# Side-chain swaps in a minibinder against a bacterial DUF2271 protein

The starting design is a helical minibinder of 73 residues that rests its first and third helices against a bacterial DUF2271 domain-containing protein. All structures here are computed rather than measured, and each effect comes from comparing predicted interfaces.

Target: MKLKSLLLASALCSISASASAFAQMQLELSLKEITTGQYHRPYTAVWIENSRGESVKTLALWVQHDGHKWFKDIRRWWRKVGRDNPAMVDAVSSATRPAGQYHLDWDLSNDDGKPLAEGDYQLFIEVVREHGGRELIRHPFSLPGDDFNVKLPATSETGESQIHYSREAKR

Starting binder: MTEAQREYEEESRRRIRRNARRLARLYRRSGKDDPEIEALFRRIRAIIETAPIERLVQEYARLYLAVFRLIAQ

Predicted structure:
């Protein structure tokens, strides 16, 4: 007598529906409209360093494609990342942005797409304009850390900007 | 949104669309199978016409790095 095996399909339906989750960190970056003289759109880098001063994530690199000789004027980002990492430059570079407001979401992942380790970090914004100024803005944060919403004061090259951090994704 | 911002967004989408196609050719020529990279290509195709441009730029960067690292192995 042969017993036929019934295939029992167990459907483990673990539905984690997060219909309106937002990124844990959001940057609102303001690039000034400058109306004196000849205006050139700035080169901009936004990145994160760990407590040892190593870059773990580049969020933005806004440059002219034919402006490679000016990349080193983004002094800190170039020294920390760009000089020795042409693949990263090619991956993250995109066009310079006109004046205005820009929203950058970040899910706290590193350049490899993996979650950042717990620890202390700094967010950097570096803005350099041909025949203009250079600004380097930094803001420390910790993971895990309490929720925050901070205003970054205007500079010669940037308007008032904001960083929002939420320890838990908001529903 | 200003006209200048609208123009930069349109040009950026065109460039990403073009460059993602180039990355797909490089990936196919590698002869390698990588489910994470295939998922990244599917994600780009799903969002290329509708996502906010800064999100698209970030997703493209992730795809580029993943393909480059695969090919450099």
């Amino acid at each position: 007598m042969k017993l036929k095996s019934l295939l029992l399909a167990s459907a483990l339906c673990s539905i984690s529906a997060s219909a309106s989750a937002f990124a844990q960190m959001q940057l609102e970056l303001s690039l000034k409209e400058i109306t004196t003289g000849q205006y050139h759109r700035p080169y901009t880098a936004v990145w994160i360093e760990n407590s040892r001063g190593e870059s773990v994530k580049t969020l933005a690199l806004w440059v002219q494609h034919d402006g490679h000789k000016w990349f080193k004027d983004i002094r800190r980002w170039w020294r920390k990342v760009g000089r020795d990492n042409p693949a990263m430059v090619d991956a993250v570079s995109s066009a310079t942005r006109p004046a205005g407001q820009y929203h950058l979401d970040w899910d706290l992942s590193n350049d490899d797409g993996k979650p950042l380790a717990e620890g202390d970090y700094q967010l950097f914004i570096e803005v350099v304009r041909e025949h203009g100024g250079r600004e380097l803005i930094r803001h420390p944060f910790s993971l895990p850390g309490d929720d925050f919403n901070v205003k970054l004061p205007a500079t010669s090259e940037t308007g008032e900007s904001q960083i929002h951090y939420s320890r838990e994704a908001k529903r | 949104m200003t006209e200048a911002q609208r123009e930069y967004e349109e040009e950026s989408r065109r460039r990403i669309r073009r460059n993602a196609r180039r990355l797909a050719r490089l990936y196919r020529r590698s002869g390698k199978d990588d489910p994470e990279i295939e998922a990244l290509f599917r994600r780009i195709r799903a969002i290329i016409e509708t996502a906010p441009i800064e999100r698209l730029v970030q997703e493209y960067a992730r795809l580029y790095l993943a393909v480059f690292r695969l090919i450099a192995q």

On the binder's first helix, Ala4, Gln5 and Tyr8 gather around the target's loop residue Pro98. The third helix runs from Glu54, beside target Arg97, past the target's Ala87–Val92 helix to Arg69, beside target Asp112. Each variant is compared with its parent sequence, the best design up to that point.

## 1. Gln5Glu and Phe41Leu

The binder's Gln5 rests on target Pro98, while Phe41, in the second helix, has no lasting target contact. Together, the swaps are predicted to be unfavorable for binding. Glu5 only grazes target residues Pro98 through Tyr102, and Leu41 makes no lasting contact either. A charge may sit poorly against proline, but neither swap is isolated.

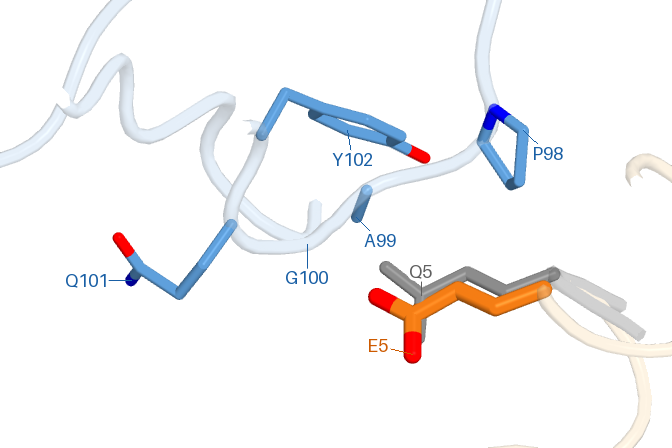
Gln5Glu beside target Pro98 through Tyr102, with the old side chain gray, the new one orange and target residues blue. Throughout, dashed lines are the polar contacts of just the one model drawn; the text counts only contacts that most of the models share.

## 2. Arg69His

The binder's Arg69 forms a salt bridge with target Asp112. Its swap to histidine appears to boost predicted binding and is carried forward. His69 scarcely reaches Asp112, so the bridge seems dispensable, though the contacts do not explain the gain.

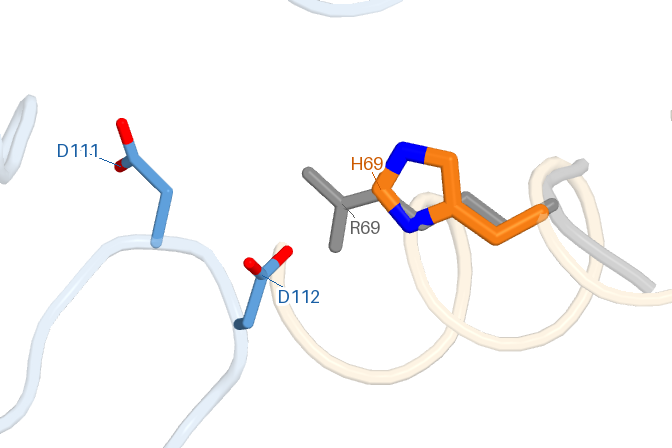
Arg69His near target Asp111 and Asp112.

## 3. Tyr60His and Ala61Gln

The binder's Tyr60 brushes target Ala91, and Ala61 packs against Val92. The double variant probably binds much less strongly, according to the prediction. His60 has no lasting contact, Gln61 lies against Val92 and hydrogen-bonds to its backbone, and the binder shifts. Glutamine may be too long for this site, although Tyr60His could also contribute.

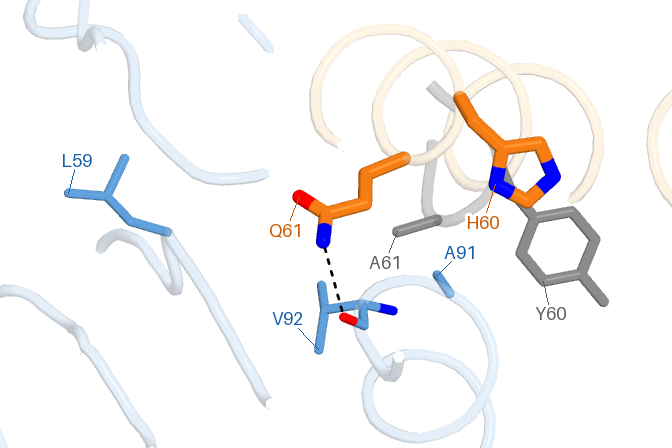
Ala61Gln and Tyr60His with target Leu59, Ala91 and Val92.

## 4. Gln58Glu

The binder's Gln58 hydrogen-bonds to the backbone of target Asp105. When Gln58Glu is modeled, the complex is greatly destabilized. Glu58 makes only glancing contact with Asp105. The likely reason is that glutamate keeps the shape of glutamine but cannot donate a hydrogen bond, and brings negative charge toward an aspartate.

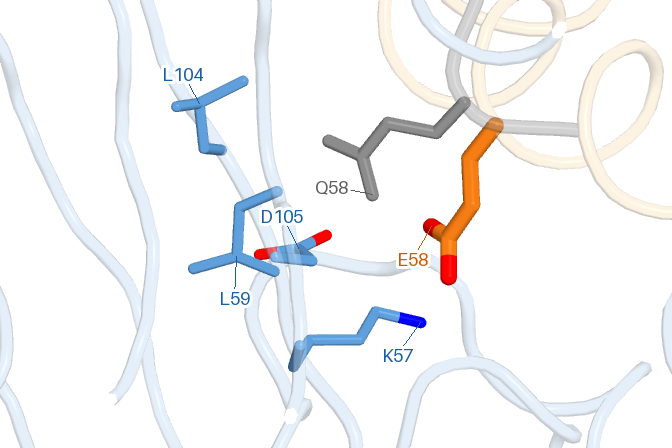
Gln58Glu with target Lys57, Leu59, Leu104 and Asp105.

## 5. Glu54Gln

The binder's Glu54 forms a salt bridge with target Arg97 and packs against Leu104. In terms of predicted binding, Glu54Gln is a large step backward from the parent sequence. The variant cannot be placed on the target with confidence. Since the swap removes charge while preserving size, the pairing with Arg97 probably anchors the complex.

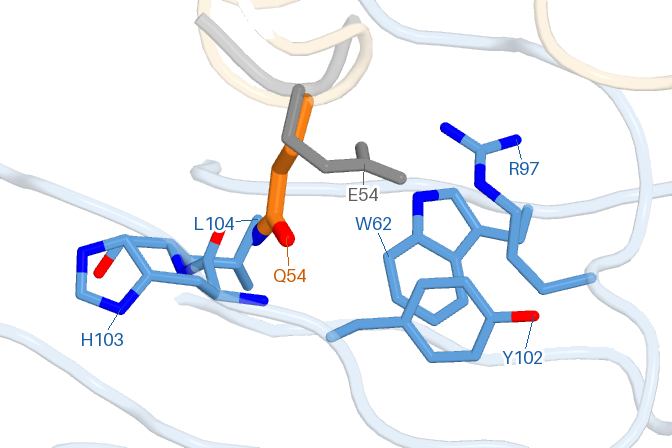
Glu54Gln laid onto the parent's pose, near target Trp62, Arg97 and Leu104.

## 6. Ala61Tyr

The binder's Ala61 places a single methyl group against target Val92. Tyrosine here is predicted to be highly unfavorable for binding. Tyr61 touches target Thr58, Met88, Ala91 and Val92 and hydrogen-bonds to Asp111, but the binder moves. Its Gln58 trades the Asp105 backbone for other partners, while Tyr64 loses its packing on Asp90 and Leu65 on Ala91. As with glutamine, a larger side chain seems to push the helix out of place.

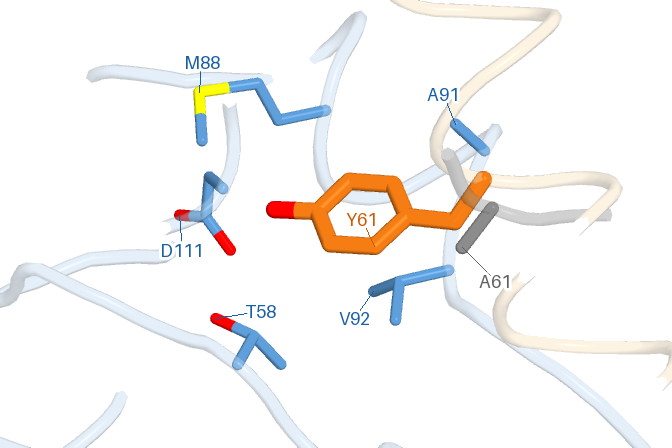
Ala61Tyr among target Thr58, Met88, Ala91, Val92 and Asp111.

## 7. Ala4Leu and Glu54Arg

The binder's Ala4 lies against target Pro98, and Glu54 contacts Arg97 and Leu104. In the model, the pair of swaps appears to compromise binding severely. No reliable pose emerges. Arg54 would face a like charge in Arg97, which fits the earlier result with glutamine, but the effect of Leu4 cannot be separated.

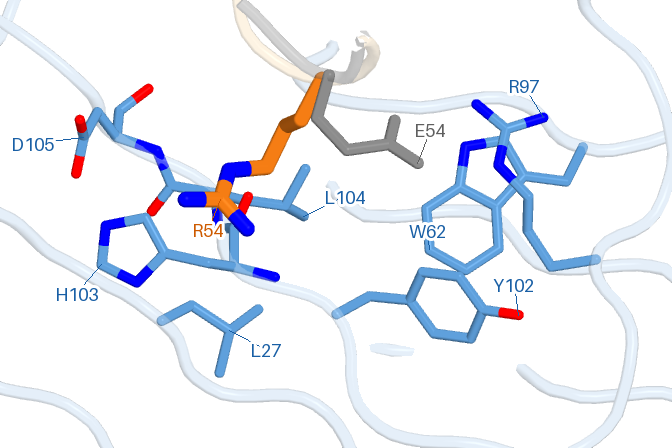
Glu54Arg laid onto the parent's pose, near target Trp62, Arg97 and Leu104.

## 8. Phe68Ile

The binder's Phe68 packs against target Ala87. The Phe68Ile variant is expected to bind about as strongly as the parent sequence, which is retained. Ile68 only skims Ala87, suggesting that the aromatic contact contributes little.

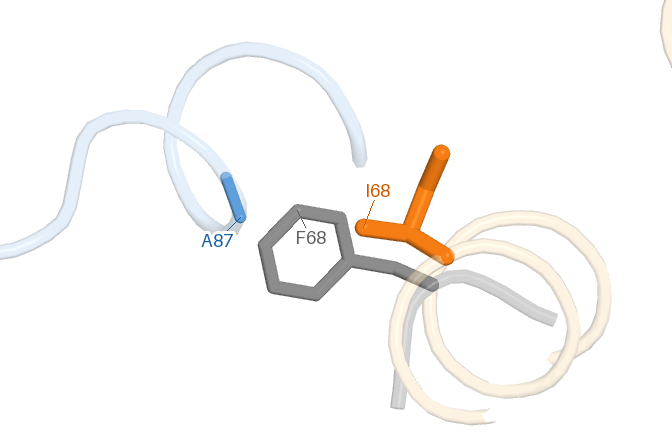
Phe68Ile beside target Ala87.

## 9. Val57Met

The binder's Val57 lightly touches target Ser94 and Arg97. When Val57Met is modeled, the complex is markedly destabilized. Met57 packs against both residues, and the binder's Gln5 and Leu65 gain contacts too, so no lost contact accounts for the result. A long nonpolar chain may crowd this polar site.

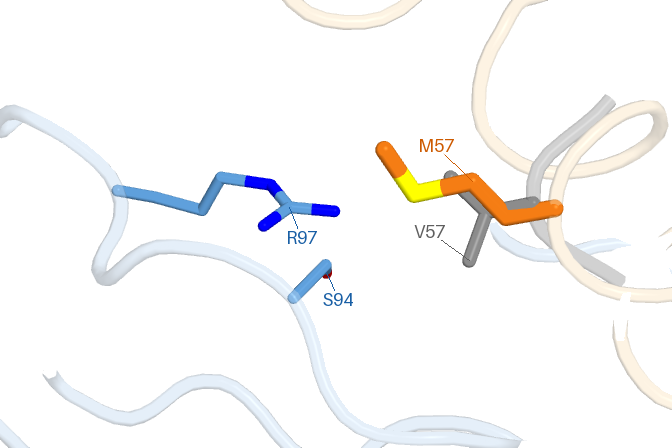
Val57Met with target Ser94 and Arg97.

## 10. Glu54Gln and Leu65Asn

The binder's Glu54 pairs with target Arg97, and Leu65 packs against Met88 and Ala91. For predicted binding, the combination falls far behind the parent sequence. Its position on the target is uncertain. Asparagine would be a polar partner for a nonpolar patch, but Glu54Gln alone has the same effect, so little can be concluded about position 65.

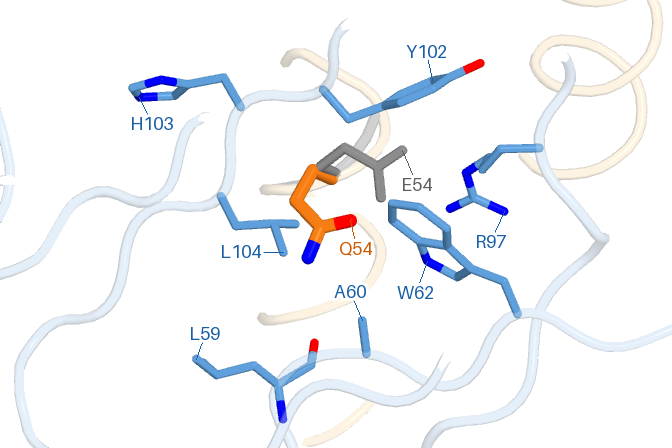
Glu54Gln laid onto the parent's pose, near target Trp62, Arg97 and Leu104.

## 11. Glu9Arg

The binder's Glu9, in the first helix, makes no lasting target contact. Glu9Arg is predicted to be favorable for binding and joins His69 in the parent sequence. Arg9 has no lasting contact either, but the binder's Gln5 gains a hydrogen bond to the backbone of target Ala99, and Glu54 now packs against Trp62. The effect is presumably indirect, perhaps through a small adjustment of the helices.

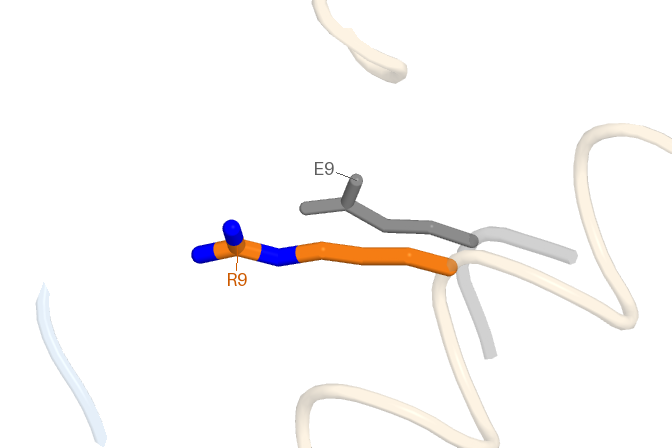
Glu9Arg, with no target residue close enough to be drawn.

## 12. Val57Asp

In the current parent, the binder's Val57 packs against target Ser94. Val57Asp appears neutral in the model, and the parent sequence stands. Asp57 hydrogen-bonds to Ser94 and forms a salt bridge with Arg97, while Glu54 loses its contact with Trp62. The short acid seems to fit better than methionine, though that lost packing and the cost of shedding water may offset its new bonds.

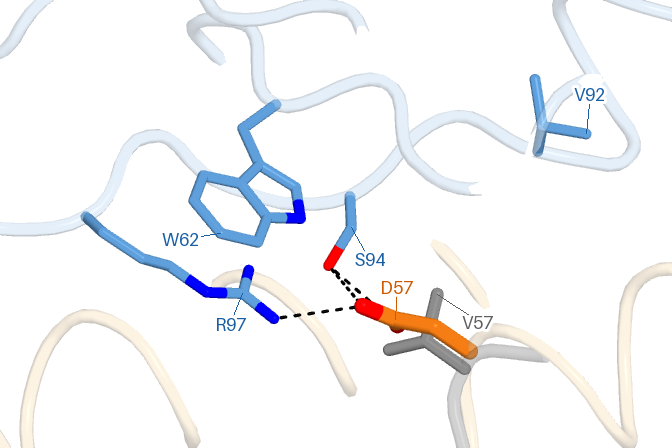
Val57Asp with target Trp62, Val92, Ser94 and Arg97.

## 13. Tyr64Val

The binder's Tyr64 packs against target Asp90 and Ala91 and hydrogen-bonds to Asp90. The Tyr64Val variant is predicted to bind far less strongly. Val64 retains only Ala91. The binder's first helix gains contacts with target Ala95 and Val63, but Gln5 loses Pro98 and Ala99, and Tyr8 loses its hydrogen bond to Arg97. Tyrosine's reach may therefore help position both helices.

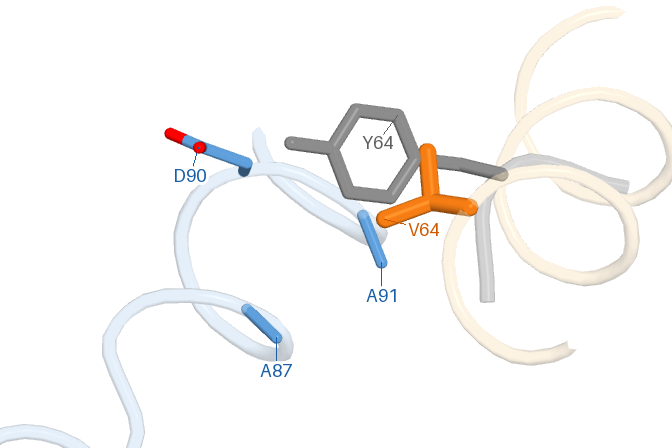
Tyr64Val with target Ala87, Asp90 and Ala91.

## 14. Arg15Asn

The binder's Arg15 grazes target His65. When Arg15Asn is modeled, the complex is essentially unaffected, and the swap is not kept. Asn15 has no lasting contact, so arginine probably contributes little here. The binder's Tyr64 also loses its hydrogen bond to Asp90, suggesting that its ring matters more than its hydroxyl.

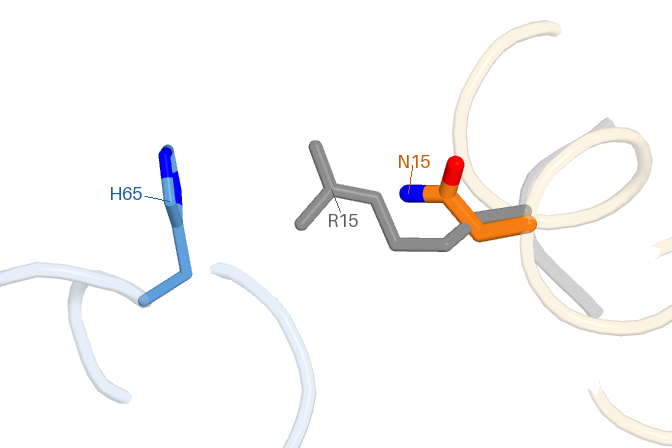
Arg15Asn near target His65.

## 15. Arg15Phe and Val57Asp

The binder's Arg15 brushes target His65, and Val57 lies against Ser94. In terms of predicted binding, this pair improves on the parent sequence, and both swaps are kept. Phe15 packs against His65, and Asp57 again engages Ser94 and Arg97, although Tyr8 loses its hydrogen bond to Arg97 and Glu54 its contact with Trp62. Because Val57Asp alone is neutral in the same parent, the gain probably reflects phenylalanine meeting the histidine ring, by itself or in concert with Asp57.

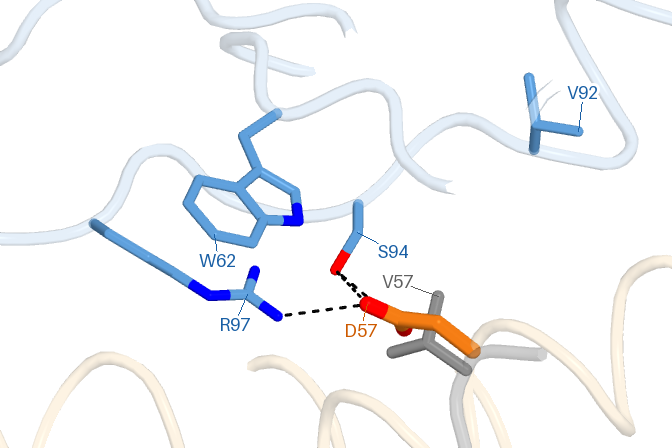
Val57Asp, in the double variant, with target Trp62, Val92, Ser94 and Arg97.

## What the target wants from a binder

The best design carries Glu9Arg, Arg15Phe, Val57Asp and Arg69His. Its interface is modeled with confidence, and it is predicted to bind far better than the starting design.

Final binder: MTEAQREYREESRRFIRRNARRLARLYRRSGKDDPEIEALFRRIRAIIETAPIERLDQEYARLYLAVFHLIAQ

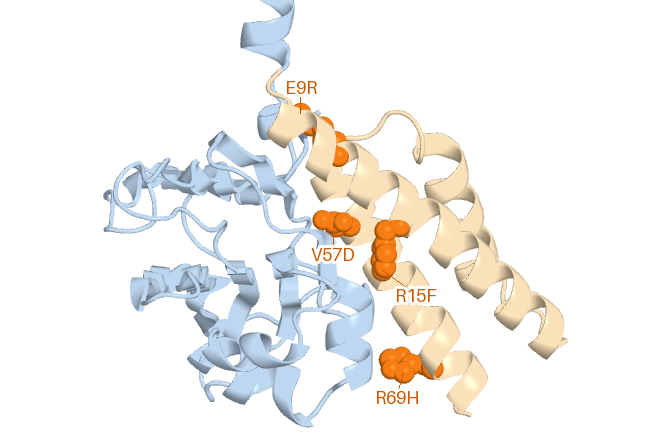
The final complex, with the target pale blue, the binder pale orange and the side chains that differ from the start as orange spheres.

The predictions favor a third helix with an acid at position 54 for target Arg97, a neutral hydrogen-bond donor at 58 for the Asp105 backbone, a small residue at 61 against Val92, and a large aromatic at 64 over Asp90 and Ala91. Leu65 covers target Met88 and Ala91, though it is never varied alone. Position 57 accepts valine or aspartate, and 68 phenylalanine or isoleucine.

On the first helix, Ala4, Gln5 and Tyr8 remain around target Pro98, and phenylalanine at 15 is favored against His65 when accompanied by Asp57. Arg9 and His69 are also preferred, despite little or no direct contact.

The models argue against removing the negative charge at 54, introducing one at 58, placing methionine at 57, enlarging 61 or shrinking 64 to valine. Added contacts alone are a poor guide, since Met57 and Tyr61 both make more of them and are both predicted to weaken binding sharply.